Student: The target is a phycobilisome protein from Bacillaceae, and the site is a group of helices and neighboring loops. The binder is a nanobody.

Target sequence: MKLSHPIENVLDEVVEEIYKAYPSLQEDYGETGKIKCREDNQHHLDHLLTAYQVGQTKVFLDYSLWLNNVLTTRGMKGEHLRFNFEKLYDAIQDKLPIEQQVFYQQCLKKAIYELELS

Starting nanobody: QVQLVESGGGSAQPGGSLRLSCAVSGSIPHILSMGWFRQAPGKQRELVARINRGDGETNYADSVKGRFTISRDNGWNTVYLQSNSLKPEDSAVYYCNVVSNEGGFTSLEDYWGQGTQVTVSS

Predicted complex (target, then binder):
Amino acid sequence: MKLSHPIENVLDEVVEEIYKAYPSLQEDYGETGKIKCREDNQHHLDHLLTAYQVGQTKVFLDYSLWLNNVLTTRGMKGEHLRFNFEKLYDAIQDKLPIEQQVFYQQCLKKAIYELELS
Amino acid sequence: QVQLVESGGGSAQPGGSLRLSCAVSGSIPHILSMGWFRQAPGKQRELVARINRGDGETNYADSVKGRFTISRDNGWNTVYLQSNSLKPEDSAVYYCNVVSNEGGFTSLEDYWGQGTQVTVSS
């Protein structure tokens, strides 16, 4: 049983979709870059889990706004984190228990909206 | 591998000027920004100036605005700090910083130089 774990399947898809949308990442970083991209999305999922466990979408929103500020003040365009969250939203679909999926997607939708306004 | 090599540090009198340079030895793909930090004895390292590649935006610590200017070459291989109207409070080790997207997409990698001493007489 190789990638039967739901979280691993979510991570596989989000990394694949990011590298498909930005093919220069594969040329510049190869598989090492994909490993790092996977690690970053694990951090996003960890914060989603924390928000879920306490029952508050605000926990993920605060993380998202903080992270976007860190990234953009260091030269990243704001659309990158939003794009990542959009792909994570899609990757979660039909891969997690329905209560968890609904909550995670609500967190992501709120964060995507606020990142668009930033 | 990649090395950041600072130069141009040294001693100055109050009101003097120094031009710091930092050259990237090697290749850093997808540079997002370059900058300068400084650390005086007993203090935390603080941002002095940063220049972002995407929009060319510069950011300065309030304590150096109007006195220090950050710039870079066209190829993003060298970043400079023109440090004018120097004060004793500017005395510190100055560190070059380069920020890159290392393929994580929403993660960053910092590269740091070893530092160059700036000493302004009191």

How do they meet?

Tutor: Every structure and outcome here is computed rather than measured. The binder's CDR3 loop lies against the helices, with its F105 among target I18, Y22, H80, F83 and N84. All three binder CDRs reach the target stretch from R74 to M76. This design is our first template, meaning the best so far, from which each candidate is made.

Student: What does V99→W do in the binder's CDR3?

Tutor: It ranks far worse. Valine rests against target R74, and with tryptophan no reliable pose emerges. The large ring probably lacks room.

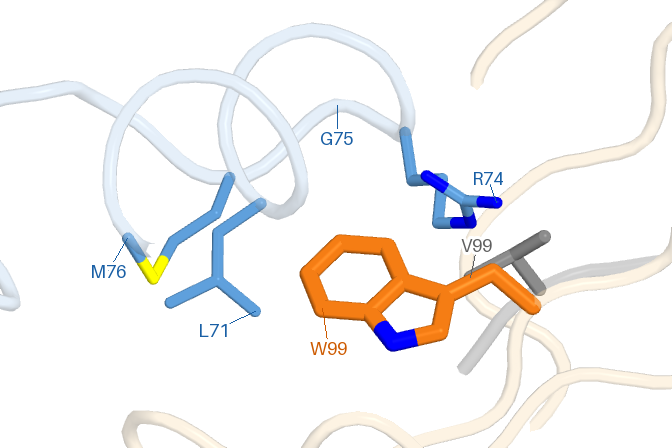
V99→W, with the old side chain gray, the new one orange, and target L71, R74, G75 and M76 blue. Each close-up shows one of several predicted models, with close polar atoms joined by dashes; a bond that most other predictions lack is treated as absent in the text.

Student: What about swapping neighbors, F105→T and T106→F?

Tutor: That scores below the template. It removes the ring among the helices and the threonine's hydrogen bonds to target H44 and N84. The new placement is uncertain, and either loss could matter.

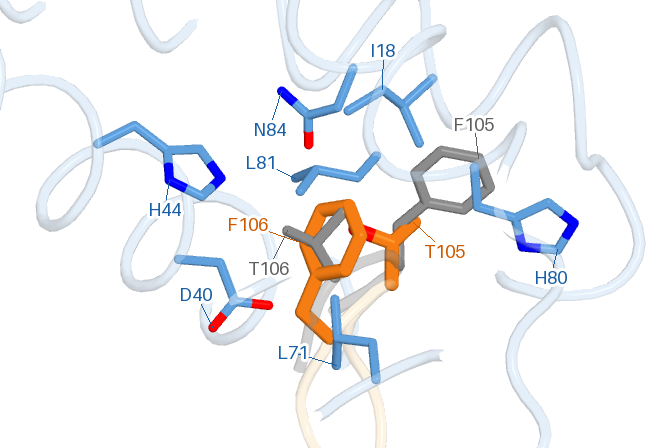
F105→T and T106→F near target I18, H44, H80 and N84.

Student: And S107→L, next along the loop?

Tutor: It is predicted to impair binding. Serine hydrogen-bonds to target D40 through both backbone and side chain. Leucine yields no dependable pose, perhaps because it offers that carboxylate no hydroxyl.

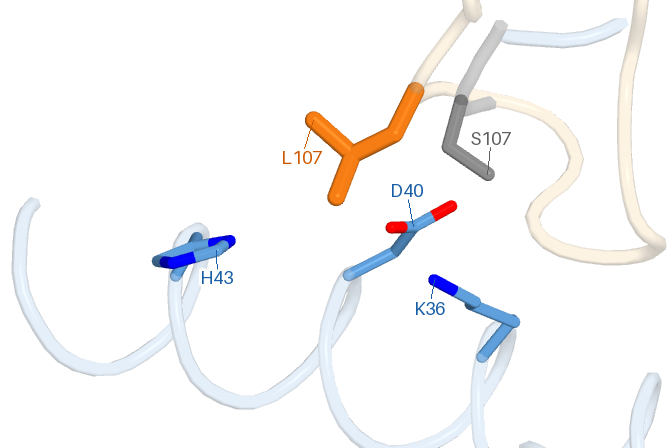
S107→L near target K36, D40 and H43.

Student: How do G103→L and F105→S fare?

Tutor: The calculation strongly disfavors them. The glycine backbone bonds to target Y19, and serine is unlikely to replace the phenylalanine's broad packing. Without a trustworthy pose or separate candidates, the blame stays shared.

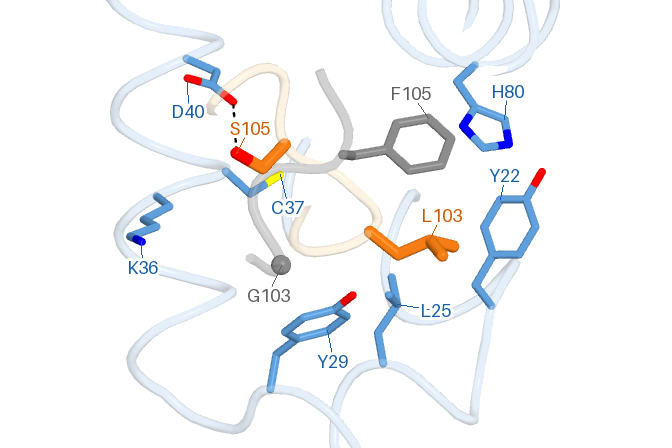
G103→L and F105→S near target Y22, Y29, C37 and H80.

Student: Suppose CDR3 takes G103→D and E109→R.

Tutor: It ranks about the same, so the template stays. Aspartate touches target G33 but sits near the like charge of D40, and the backbone bond to target Y19 goes. Arginine gives up the salt bridge to target K36. New packing, including binder N101 on target Y29 and M76, may compensate.

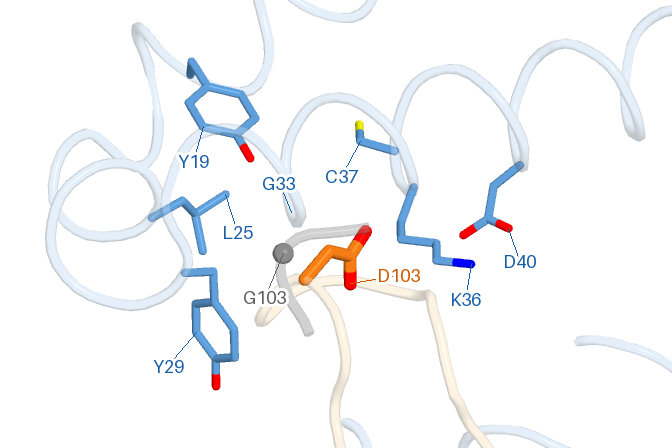
G103→D near target Y19, G33, K36 and D40.

Student: What of P29→Y in CDR1 with G104→M in CDR3?

Tutor: This candidate scores far below the template and cannot be placed reliably. Binder P29 ordinarily lies on target D28 and Y29, while binder G104 just grazes target G33, K36, C37 and D40.

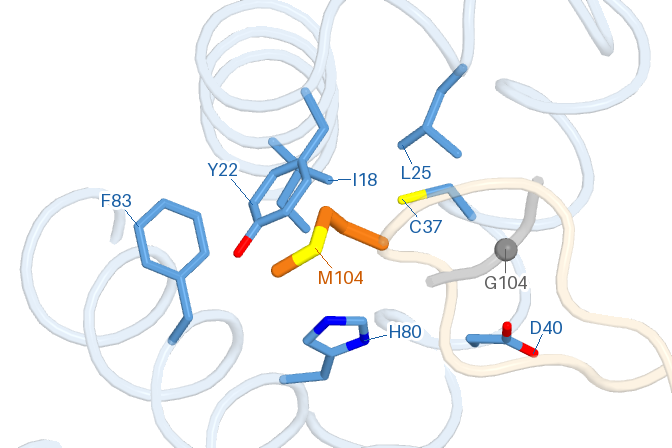
G104→M, laid onto the earlier design's pose, near target L25, C37 and D40.

Student: And G104→M alone?

Tutor: It also ranks far worse, again without a credible pose. Methionine probably crowds the helix that glycine skims. This change is damaging enough by itself, so the effect of P29→Y remains unknown.

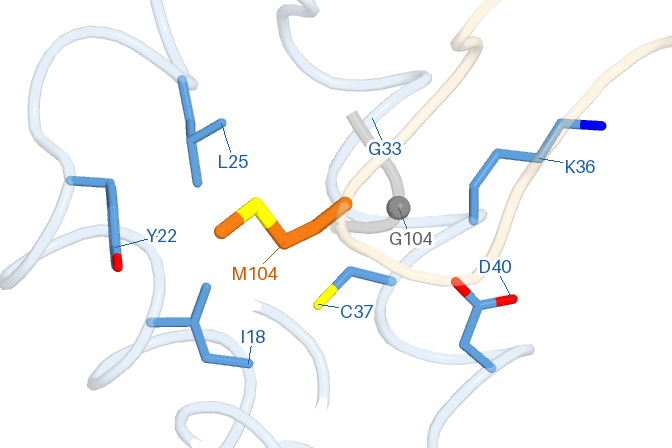
G104→M near target G33, K36, C37 and D40.

Student: What happens with L32→I in CDR1 and G103→V?

Tutor: The pair is disfavored by the calculation. The template's leucine covers target G75 and M76, and its glycine bonds to target Y19. Both replacements branch near the backbone and may fit awkwardly, but no firm pose shows how.

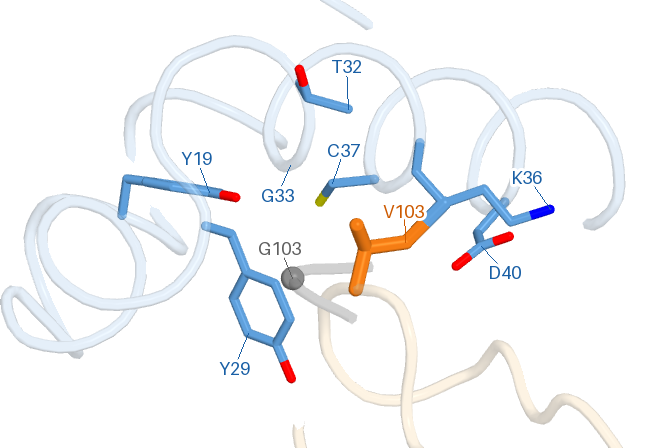
G103→V near target Y19, Y29, G33 and K36.

Student: How about G103→R with F105→I?

Tutor: They rank worse, with the docking unresolved. Isoleucine keeps the greasy character but not the flat ring that meets target H80 and F83, and arginine adds bulk and charge beside a helix. Either could be responsible.

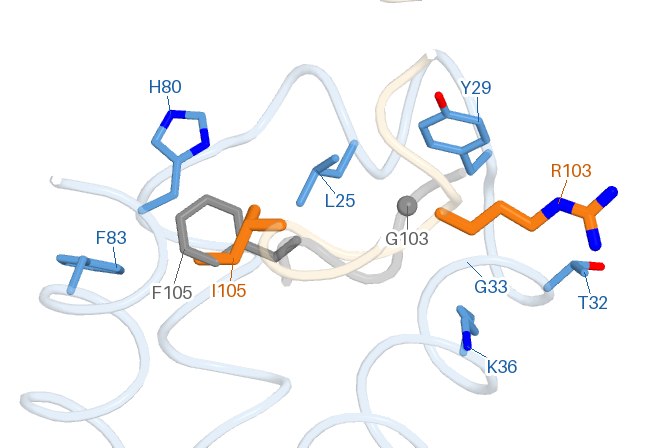
G103→R and F105→I near target Y29, K36, H80 and F83.

Student: And F105→M with L108→K?

Tutor: These are predicted to impair binding severely, and no convincing pose forms. Besides losing the ring, the binder puts a charge where leucine lies on target L71 and R74. Lysine may be repelled by that arginine, though its effect isn't isolated.

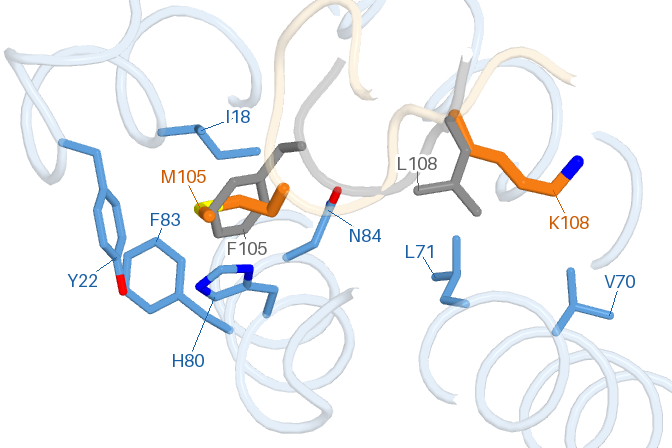
F105→M and L108→K near target I18, Y22, L71 and F83.

Student: What does G54→Y do in CDR2?

Tutor: It ranks better and becomes the template. Glycine has no lasting target contact, whereas tyrosine lies against target G75 and K77. The ring plausibly extends the interface over backbone that the target's glycine leaves accessible.

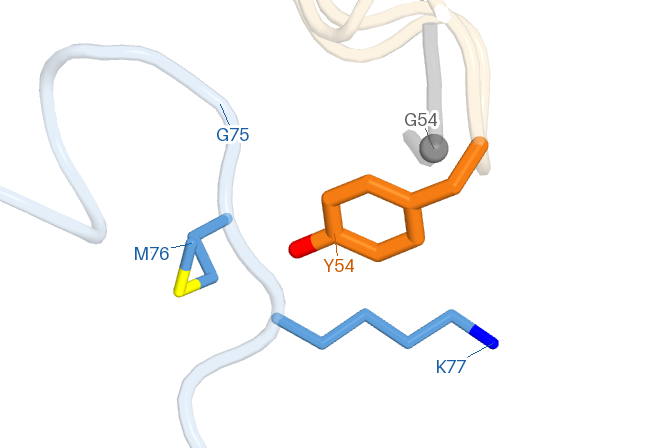
G54→Y near target G75, M76 and K77.

Student: What about V99→A and D110→E in CDR3?

Tutor: The calculation favors them, and both carry forward. Alanine still touches target R74, while the longer glutamate keeps the salt bridge and adds packing there. Binder F37 also reaches that arginine, and binder R50's like charge is no longer close, though binder L32 and Y54 leave target G75. The arginine may be better accommodated, but neither change earns sole credit.

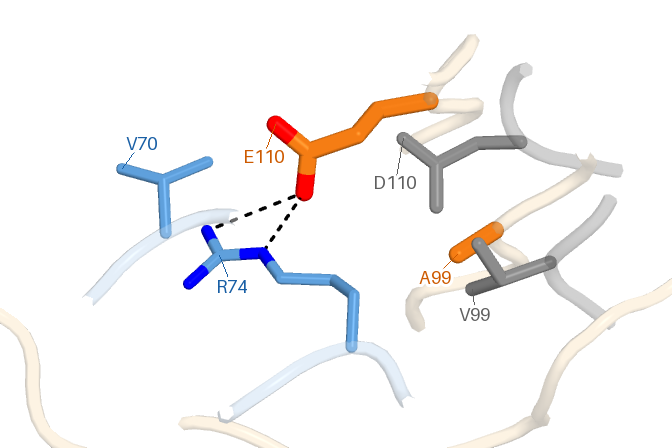
V99→A and D110→E near target V70 and R74.

Student: And N52→I in CDR2 with S100→R in CDR3?

Tutor: The pair scores above the template and joins it. Isoleucine settles on target G75, which asparagine only brushes, and binder L32 and Y54 return there. Binder E109 loses its salt bridge to target K36, and binder R50 nears target R74 again. Position 100 makes no steady contact either way, so hydrophobic cover is a plausible explanation, though the new arginine could help indirectly.

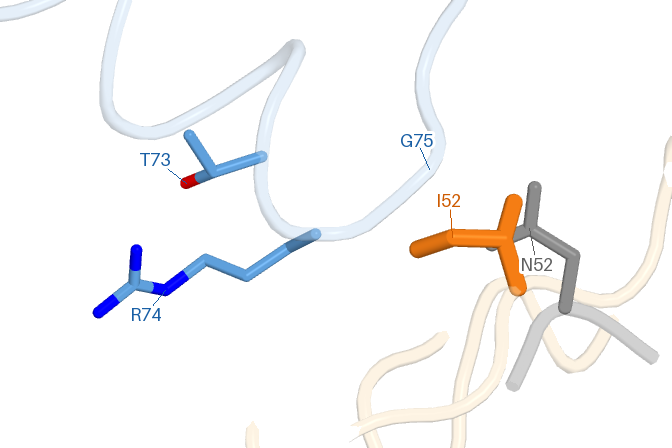
N52→I near target T73, R74 and G75.

Student: How does G104→P compare?

Tutor: It ranks worse. Proline presses on target Y19, L25, Y29, G33 and C37, where glycine makes only glancing contact. However, hydrogen bonds from binder N101 to target Y29 and binder T106 to target D40 disappear. Filling this space seems to disturb the surrounding loop.

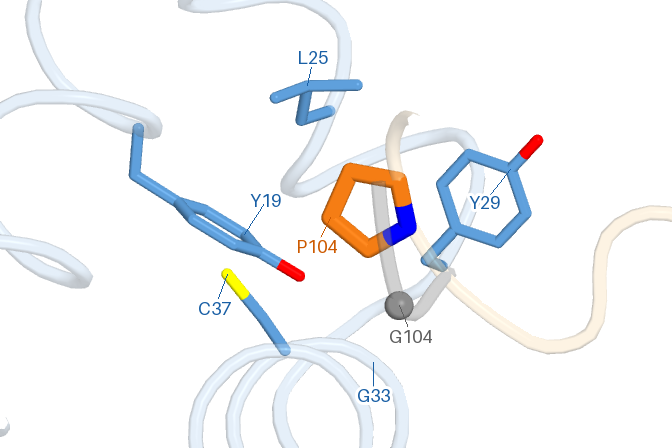
G104→P, with the old binder laid onto the new pose, near target Y19, L25, Y29, G33 and C37.

Student: What about N101→I in that loop?

Tutor: It scores far below the template. Isoleucine keeps contact with target Y29 and adds M76, but its side chain cannot hydrogen-bond to the tyrosine. Binder F105 and T106 also lose target N84, suggesting that asparagine helps position the loop.

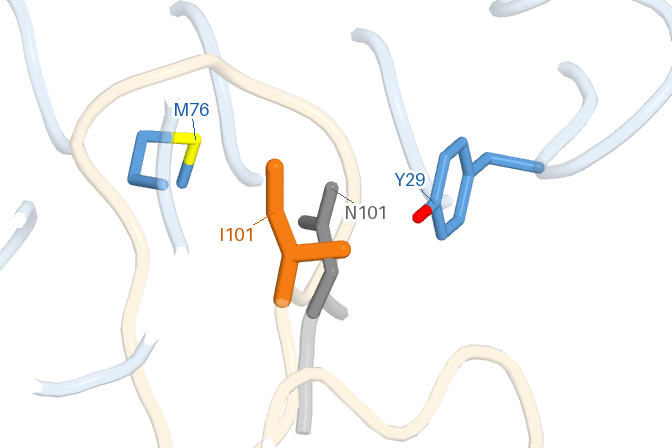
N101→I near target Y29 and M76.

Student: And E102→Q with T106→S?

Tutor: The ranking is essentially unchanged, and neither is kept. Glutamine stays against target K36 without the salt bridge. Serine retains the bond to target H44 and touches L71, but loses threonine's contacts with target D40, L81 and N84. The hydroxyl may be enough here.

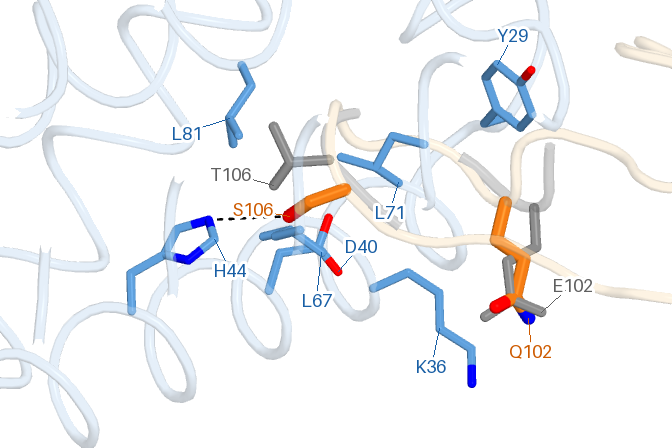
E102→Q and T106→S near target K36, H44, L71 and L81.

Student: What do A99→L and G103→S give?

Tutor: They are strongly disfavored by the calculation. Leucine still meets target R74, and serine gains a backbone bond to target Y19 and closer packing on G33, K36 and C37. Yet binder N101 loses its bond to target Y29, and binder T106 its bond to target D40. Bulk at either position may shift the loop.

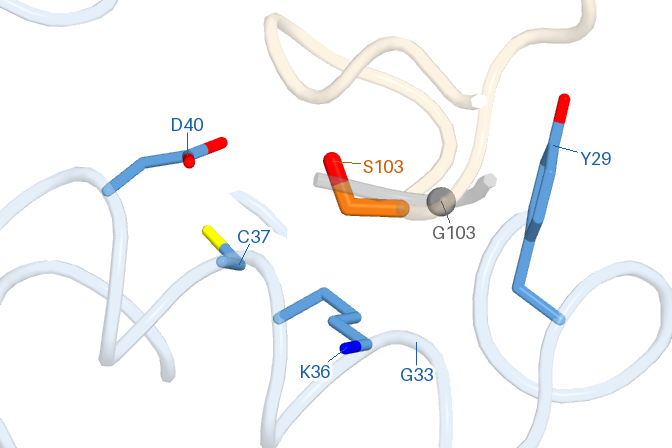
G103→S near target Y29, G33, K36 and C37.

Student: And L32→V in CDR1?

Tutor: It is predicted to impair binding. Valine still reaches target G75 and M76, but binder A99 leaves target R74 and binder F105 leaves target N84. Other contacts form, so the cause is unclear.

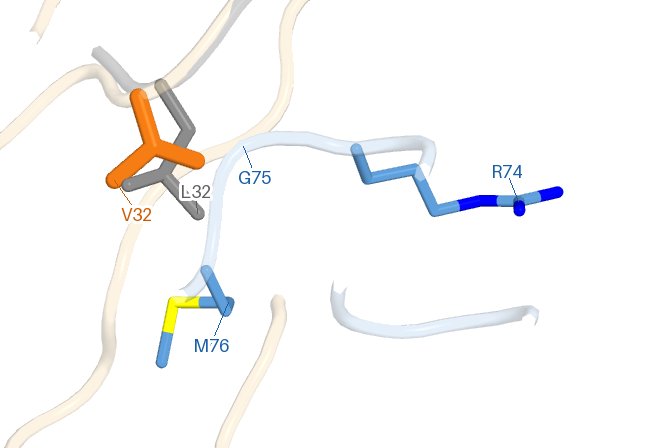
L32→V near target R74, G75 and M76.

Student: Which design is best overall?

Tutor: The one carrying N52→I, G54→Y, V99→A, S100→R and D110→E. It ranks far better than the start, with a confidently predicted interface.

Final nanobody: QVQLVESGGGSAQPGGSLRLSCAVSGSIPHILSMGWFRQAPGKQRELVARIIRYDGETNYADSVKGRFTISRDNGWNTVYLQSNSLKPEDSAVYYCNVARNEGGFTSLEEYWGQGTQVTVSS

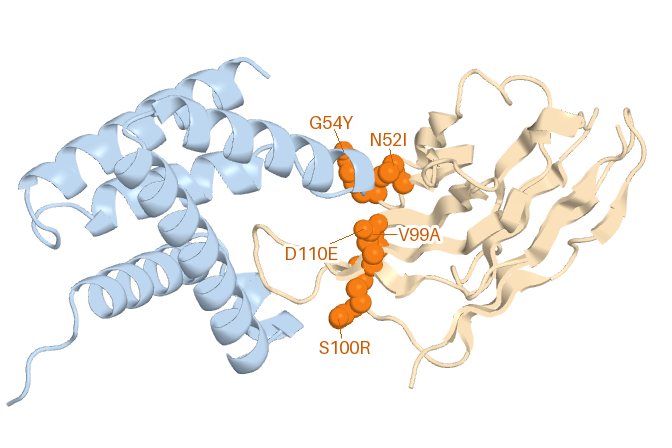
The final complex, with the target pale blue, the binder pale orange and side chains that differ from the start as orange spheres.

Student: So what does this target want from a binder?

Tutor: Along the helices, the predictions favor an aromatic ring at binder 105, although it is only ever replaced alongside another change. They also favor hydrogen bonding: binder N101 for target Y29, a hydroxyl at binder 106 for target H44, and binder S107 for target D40. Around target R74, they favor a small residue at binder 99 paired with glutamate at 110, and leucine retained at 108. Over target G75, they favor cover from binder L32, I52 and Y54.

They argue against bulk at binder 99, replacing binder G104, or trading binder N101 or S107 for hydrocarbon side chains. Binder 103 is less clear, since aspartate is tolerated in one pairing, and either salt bridge to target K36 appears dispensable. Extra packing is favored on the target's loop, but not where it costs CDR3 its fit against the helices.